Tuning a Minibinder Against a Bacterial Nucleotidyltransferase Domain Protein

The target, a bacterial nucleotidyltransferase domain-containing protein, or possibly one domain of it: MVLQKIRTNPTEALFSGYHRRILALLLMHPDQSYHVREIARLTEVPAGSLHRELKLFSESGILLREPAGNQVRYRANRECPIFAELAGILRKTVGLADVLREALTPLAAKVDVTFVFGSVAQGKEGVSSDVDVFVIGEASFANVVHAFAKTHEQLGREVNPVVMPKDSFRKKLKEGDHFVARIMKEPKLFLIGTANDLGKLAKDQPTQKSHRTRPRNSPAASRRAA

The starting binder, 89 residues long: MKKKNKKKITVLQFLIVLELLILLLNPDNAEEPMEFLQKVIDKKFGGKSDKEVTYEDFKEILKPFSEKYGDENPFPVDDFEFYFEKLFS

The site is a largely helical, hydrophobic surface that includes the target's Leu14, Phe57, Ile62, Ile82, Leu86 and Ile89, with polar residues such as His19, Ser60 and Glu85 among them. The binder lays its first helix across it. All structures and binding outcomes here are computed predictions, and none comes from an experiment.

1. Problem: Binder Glu19, in the first helix, hydrogen-bonds to the target's His19 and rests against its Leu14, which binder Met34 in the second helix also touches. Do Glu19 to Tyr and Met34 to Val make a better or a worse binder? Solution: A worse one, by prediction, so the starting design remains the running best. No reliable bound arrangement emerges. Tyrosine may fit poorly beside the histidine, or valine may be too short, but the two effects cannot be separated.

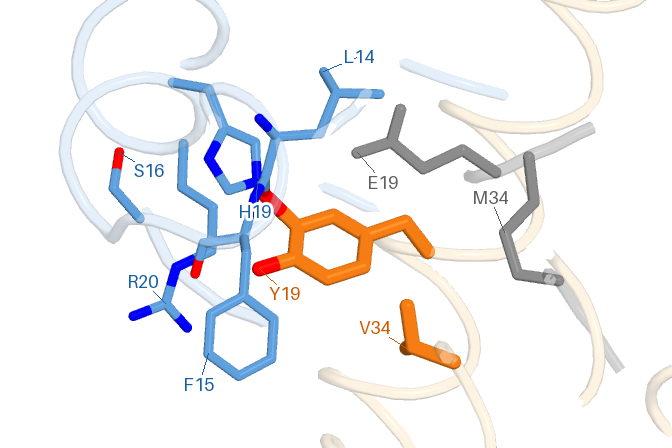
Glu19 to Tyr and Met34 to Val near the target's Leu14, Phe15 and His19, with old side chains gray, new ones orange and target residues blue. Here and below, any dashes link polar atoms that lie close in one sampled model; the discussion ignores those that don't recur across predictions.

2. Problem: Binder Leu12, in the first helix, sits against the target's Leu56 and Ser60. Does Leu12 to Ile at least match the running best? Solution: Yes, it is predicted to surpass it, and the mutation is kept. Isoleucine has the same partners. Elsewhere the binder picks up contacts with the target's Val2, Phe15 and Ile89 and loses a hydrogen bond to its Lys92. Branching nearer the backbone may seat the helix better, though the local contacts do not explain the gain.

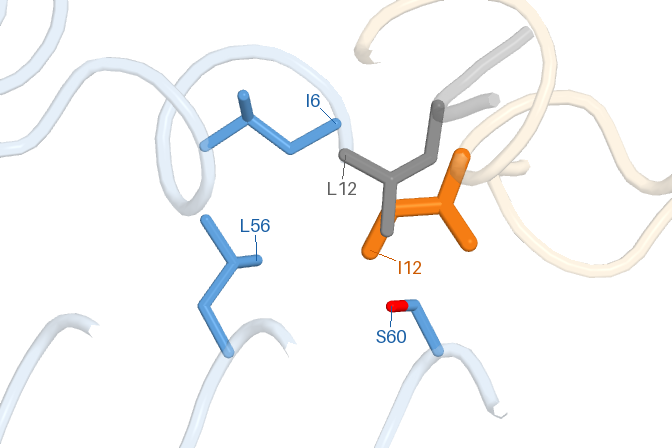
Leu12 to Ile beside the target's Ile6, Leu56 and Ser60.

3. Problem: Binder Leu20, also in the first helix, lies against the target's Arg20 and Leu86. Does Leu20 to Met weaken binding? Solution: Yes, predicted binding is weaker, and the mutation is set aside. Methionine additionally reaches the target's His19, Leu23 and Leu90, but binder Glu19 loses its hydrogen bond to His19. In this setting, the longer side chain may gain its packing at a neighbor's expense.

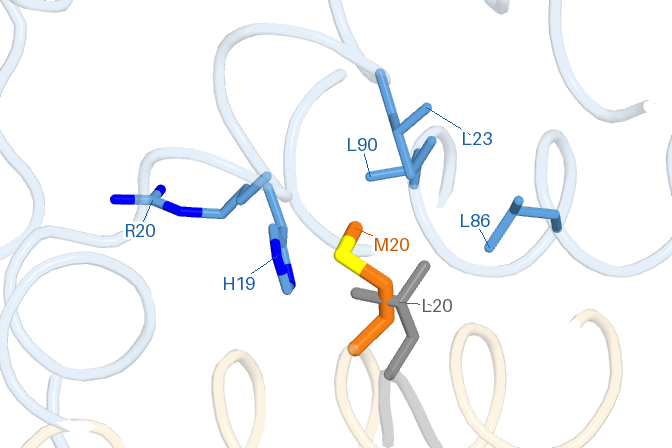
Leu20 to Met among the target's His19, Arg20, Leu23, Leu86 and Leu90.

4. Problem: Binder Val17, midway along the first helix, meets the target's Ile82 and Leu86. Is binding gained or reduced with Val17 to Leu? Solution: Reduced, in the model, so valine stays. Leucine extends to the target's Glu85, but the binder shifts and loses contacts with target Leu3, Leu56 and Phe57. With the surrounding residues unchanged, the extra bulk probably lifts part of the helix away.

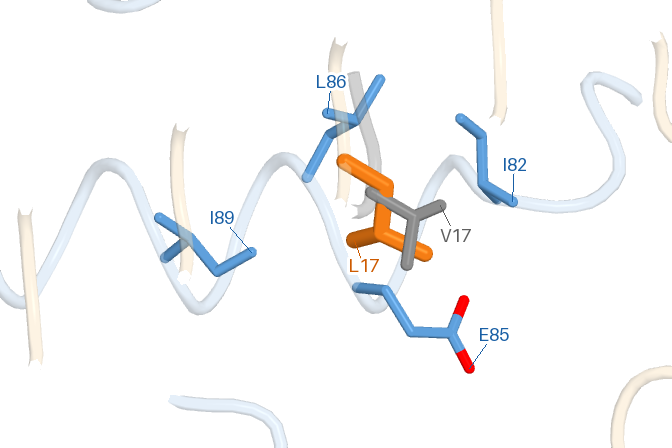
Val17 to Leu near the target's Ile82, Glu85 and Leu86, with the old binder laid onto the new pose.

5. Problem: Binder Glu19 touches the target's Leu14 and hydrogen-bonds to its His19. Would you judge Glu19 to Ile better or worse? Solution: It is computed to be worse and is dropped. Isoleucine finds no lasting partner, and the binder moves, giving up contacts with target Val2 and Leu56. A hydrocarbon side chain cannot replace the hydrogen bond, which likely helps position the helix.

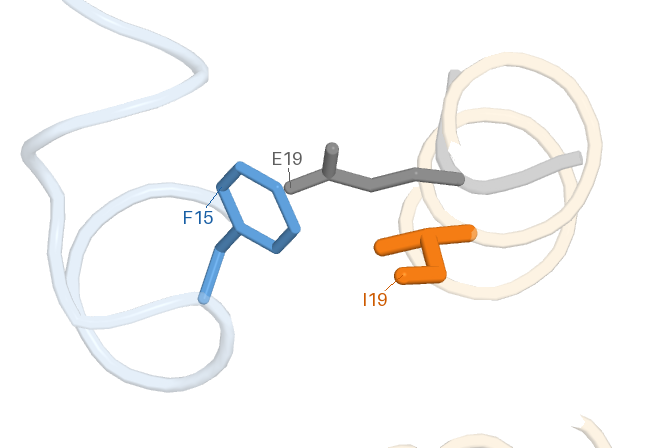
Glu19 to Ile near the target's Phe15, with the old binder laid onto the new pose.

6. Problem: Binder Ile12 rests on the target's Leu56 and Ser60, while binder Asp28, in a loop, only grazes target Lys124. Does a variant with Ile12 to Pro and Asp28 to Glu hold its own against the running best? Solution: No, the prediction falls far short, and neither mutation is kept. The model cannot place the binder with confidence. Proline is the likelier cause, since it lacks the backbone NH used in helical hydrogen bonding, but it is not tested alone.

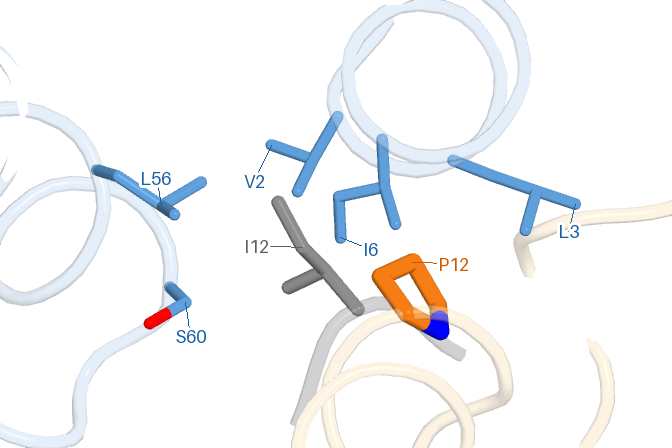
Ile12 to Pro near the target's Leu3, Ile6, Leu56 and Ser60.

7. Problem: Binder Glu19 engages the target's Leu14 and His19, and binder Asp42, in the second helix, touches target Leu3. Do Glu19 to Arg and Asp42 to Leu weaken binding? Solution: Yes, weaker binding is expected, and the running best stands. Arginine only brushes the histidine, leucine has no stable contact, and the shifted binder loses contacts with target Val2, Phe15 and Ile89. Replacing an acid with a long positive side chain plausibly spoils the histidine pairing, though either mutation could contribute.

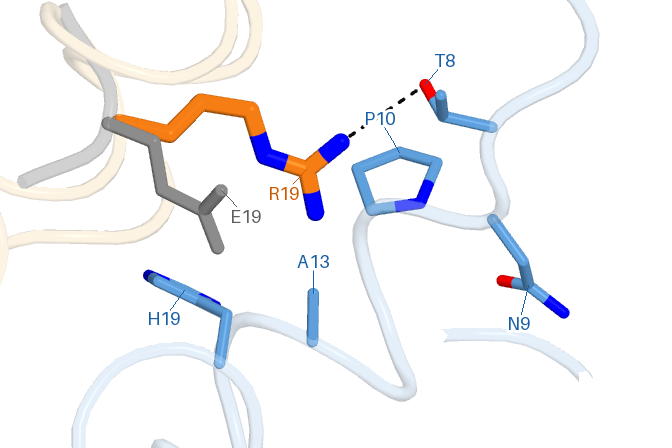
Glu19 to Arg near the target's Pro10, Ala13 and His19, with the old binder laid onto the new pose.

8. Problem: Binder Asp50, in a loop, has no regular partner, and binder Leu87, in the fourth helix, lies on the target's Ile82 and Glu85. Is binding gained or reduced with Asp50 to Lys and Leu87 to Ile? Solution: Neither; predicted binding is about the same, so the pair is not adopted. Isoleucine keeps leucine's partners and lysine just skims target Glu59, while the binder shifts and its Leu23 leaves target Phe15. A similar hydrophobe and a peripheral charge seem to change little.

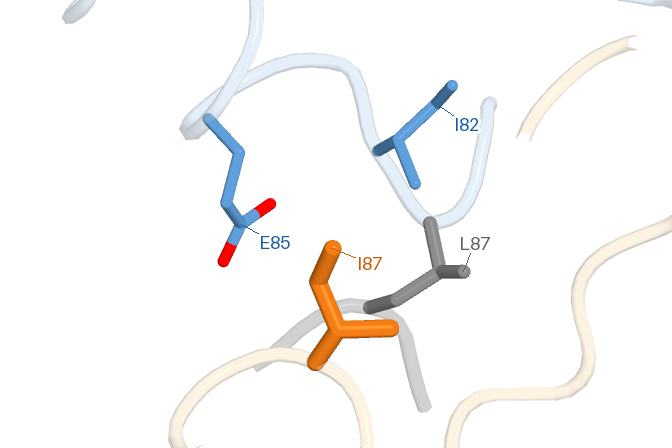
Leu87 to Ile beside the target's Ile82 and Glu85.

9. Problem: In the running best, binder Lys7, in the loop before the first helix, simply leans on the target's Pro81. Binder Leu87 meets target Ile82 and Glu85. Do Lys7 to Arg and Leu87 to Ile make a better or a worse binder? Solution: A better one, the model predicts, and both are carried forward. Arginine hydrogen-bonds to the Pro81 backbone and forms a salt bridge with Glu85, links that lysine made in the starting design. Isoleucine keeps the same partners, and the binder shifts away from target Phe15. Arginine's broad guanidinium group may hold both polar partners more steadily. Round 8 also points toward arginine, without isolating it.

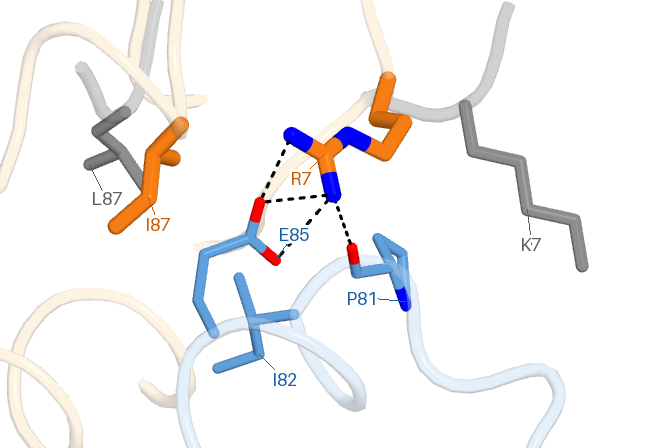
Lys7 to Arg and Leu87 to Ile by the target's Pro81, Ile82 and Glu85, with the old binder laid onto the new pose.

10. Problem: Binder Ile16, in the first helix, nestles against the target's Phe57 and Ile62. Does Ile16 to Ala clear the bar set by the running best? Solution: No, it is predicted to be far worse and is discarded. No dependable complex is found. Alanine's lone methyl group probably leaves a hydrophobic hollow unfilled, suggesting that isoleucine is an anchor.

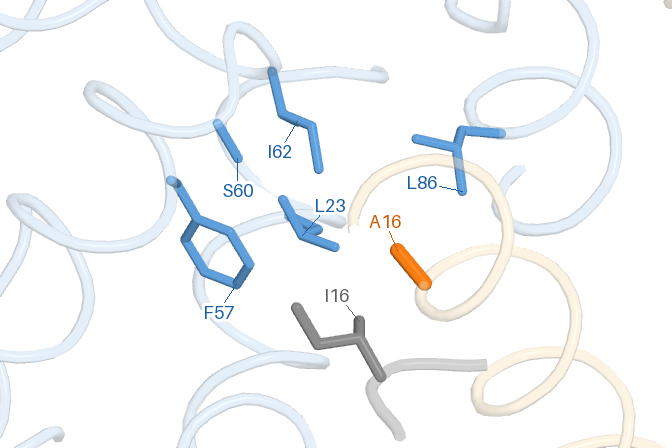
Ile16 to Ala among the target's Leu23, Phe57, Ile62 and Leu86.

11. Problem: Binder Glu19 still contacts the target's Leu14 and hydrogen-bonds to its His19. Does Glu19 to Gln weaken binding? Solution: Yes, computed binding is weaker, and glutamate stays. Glutamine lies against target Leu14 and Phe15 and leaves the histidine. The binder shifts, adding contacts with target Thr11 and Phe15 but losing others with Leu3 and Phe57. Glutamine is nearly the same shape as glutamate, so the negative charge itself appears to matter.

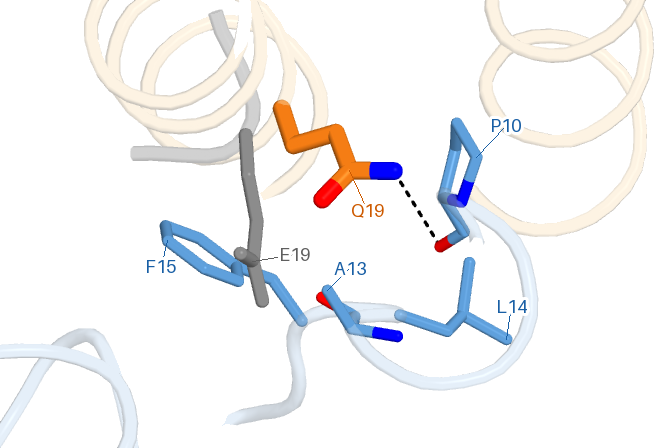
Glu19 to Gln near the target's Leu14 and Phe15, with the old binder laid onto the new pose.

12. Problem: Binder Asp28 and Asp50 both sit in loops, with no persistent target contact in the running best. Is binding gained or reduced with Asp28 to Glu and Asp50 to Asn? Solution: Neither; the prediction is roughly unchanged, and the pair is left behind. Neither new residue engages the target, although binder Leu23 regains target Phe15. Mild polar swaps off the interface probably have little to act on.

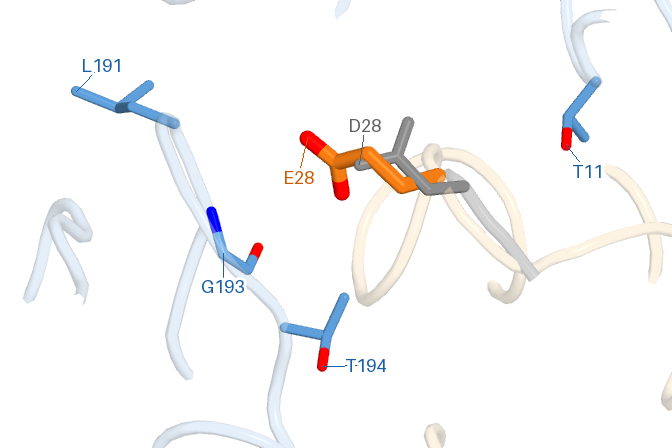
Asp28 to Glu, shown with the target's Thr11, Leu191 and Thr194.

13. Problem: Along the binder's first helix, Val17 touches target Ile82 and Leu86, Leu20 touches target Arg20, Leu86 and Leu90, and Leu24 touches target Thr93. Binder Asp28 has no firm partner. Do Val17 to Leu, Leu20 to Met, Leu24 to Ser and Asp28 to Glu together make a better or a worse binder? Solution: A better one, by prediction, and all four are kept. Leucine adds target Glu85, methionine trades Leu90 for His19, serine only grazes Ile89 and Thr93, and glutamate remains free. The binder shifts, bringing its Glu31 onto target Phe15. The mutations at 17 and 20 each fared worse alone on an earlier design. Perhaps the small serine lets the helix settle around them, but no single mutation can claim the gain.

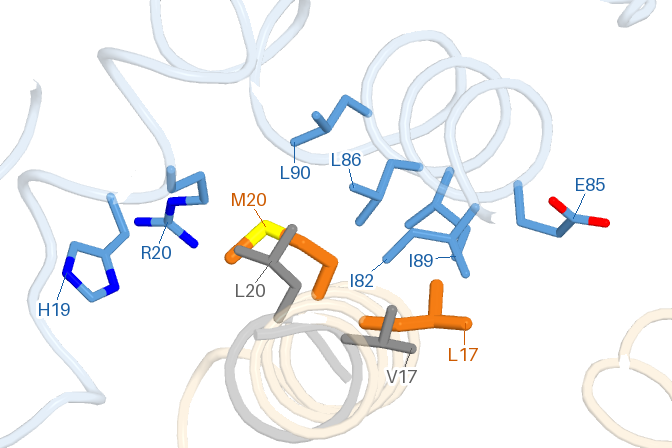
Leu20 to Met and Val17 to Leu among the target's His19, Arg20, Ile82, Glu85 and Leu86.

14. Problem: Binder Pro74, in a loop, makes no consistent target contact, and binder Tyr83, in the fourth helix, rests on the target's Ile89. Does a variant with Pro74 to Gln and Tyr83 to Val at least equal the running best? Solution: Yes, it is predicted to exceed it, and both are adopted. Valine meets target Glu85, while glutamine stays off the interface. Binder Pro27 now reaches target Gly123, and binder Gln38 reaches target Arg7. Removing the bulky ring or freeing the loop may allow a closer fit, but the round cannot say which.

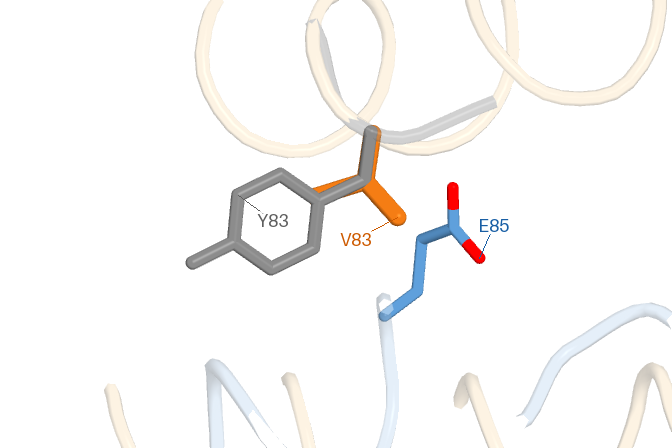
Tyr83 to Val beside the target's Glu85, with the old binder laid onto the new pose.

15. Problem: Binder Ile16 sits against target Phe57 and Ile62, and binder Ile87 against target Glu85. In a binder loop, Gly47 brushes target Val2 and Asp50 has no settled partner. Do Ile16 to Leu, Gly47 to Tyr, Asp50 to Ile and Ile87 to His weaken binding? Solution: Yes, modelled binding is far weaker, and none is kept. Leucine swaps target Phe57 for Phe15, tyrosine meets target Lys5, and the new isoleucine finds no partner. Histidine hydrogen-bonds to target Glu85 and touches Pro81 and Ile82. However, the binder shifts: its Arg7 and Glu19 lose their hydrogen bonds to target Pro81 and His19, and its Ile12 leaves target Leu56. The new contacts apparently cannot make up for these, though the cause is not isolated.

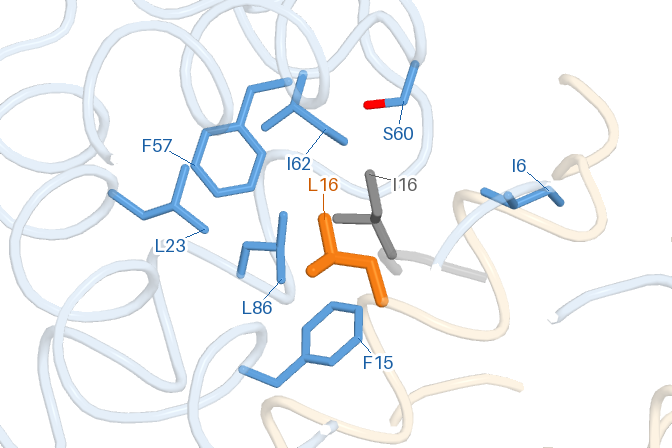
Ile16 to Leu among the target's Phe15, Phe57 and Ile62.

16. Problem: Binder Gln13, in the first helix, hydrogen-bonds to the backbone of target Ser60 and touches Ile82. Binder Leu15 skims target Leu3 and Ile6, binder Leu17 lies on target Ile82, Glu85 and Leu86, and binder Asp42 forms a salt bridge with target Arg7. Is binding gained or reduced with Gln13 to Arg, Leu15 to Ile, Leu17 to Phe and Asp42 to Glu? Solution: Greatly reduced, the model predicts, and the running best stands. No trustworthy docked structure results. Arginine and phenylalanine may overcrowd the area around target Ile82, but any of the four could contribute.

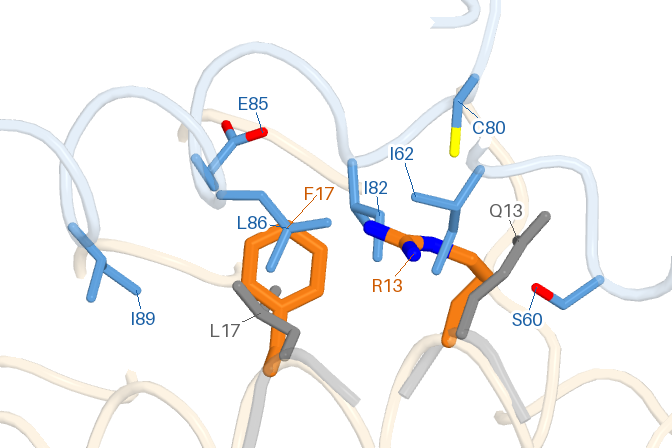
Gln13 to Arg and Leu17 to Phe near the target's Ser60, Ile82 and Leu86, with the variant laid onto the earlier design's pose.

The best design overall comes from round 14. It carries Lys7 to Arg, Leu12 to Ile, Val17 to Leu, Leu20 to Met, Leu24 to Ser, Asp28 to Glu, Pro74 to Gln, Tyr83 to Val and Leu87 to Ile. It is predicted to bind far better than the starting design, with a confidently modelled interface.

Its sequence: MKKKNKRKITVIQFLILLEMLILSLNPENAEEPMEFLQKVIDKKFGGKSDKEVTYEDFKEILKPFSEKYGDENQFPVDDFEFVFEKIFS

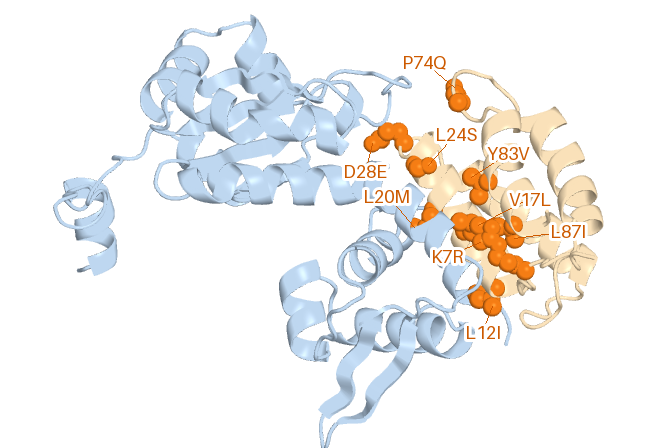
The whole final complex, with the target pale blue, the binder pale orange and the side chains that differ from the start as orange spheres.

The predictions favor a binder whose first helix offers well-fitted aliphatic side chains: Ile12 against the target's Leu56 and Ser60, Ile16 against its Phe57 and Ile62, and Leu21 against its Ile89. Binder Leu17 and Met20 cover target Leu86 and its neighbors, but are favored only in a combination that includes Ser24. Compact hydrophobes at binder positions 83 and 87 lie beside target Glu85.

Around this core, the favored design has specific polar partners. Binder Glu19 hydrogen-bonds to target His19, binder Arg7 holds the target's Pro81 backbone and Glu85, binder Gln13 meets the target's Ser60 backbone, and binder Asp42 pairs with target Arg7. The predictions argue against replacing Glu19, even with glutamine, and against shrinking Ile16. Less certainly, they disfavor proline at position 12 and bulky residues at 13 and 17. Above all, they disfavor new contacts that come at the cost of the established hydrophobic seats and hydrogen bonds.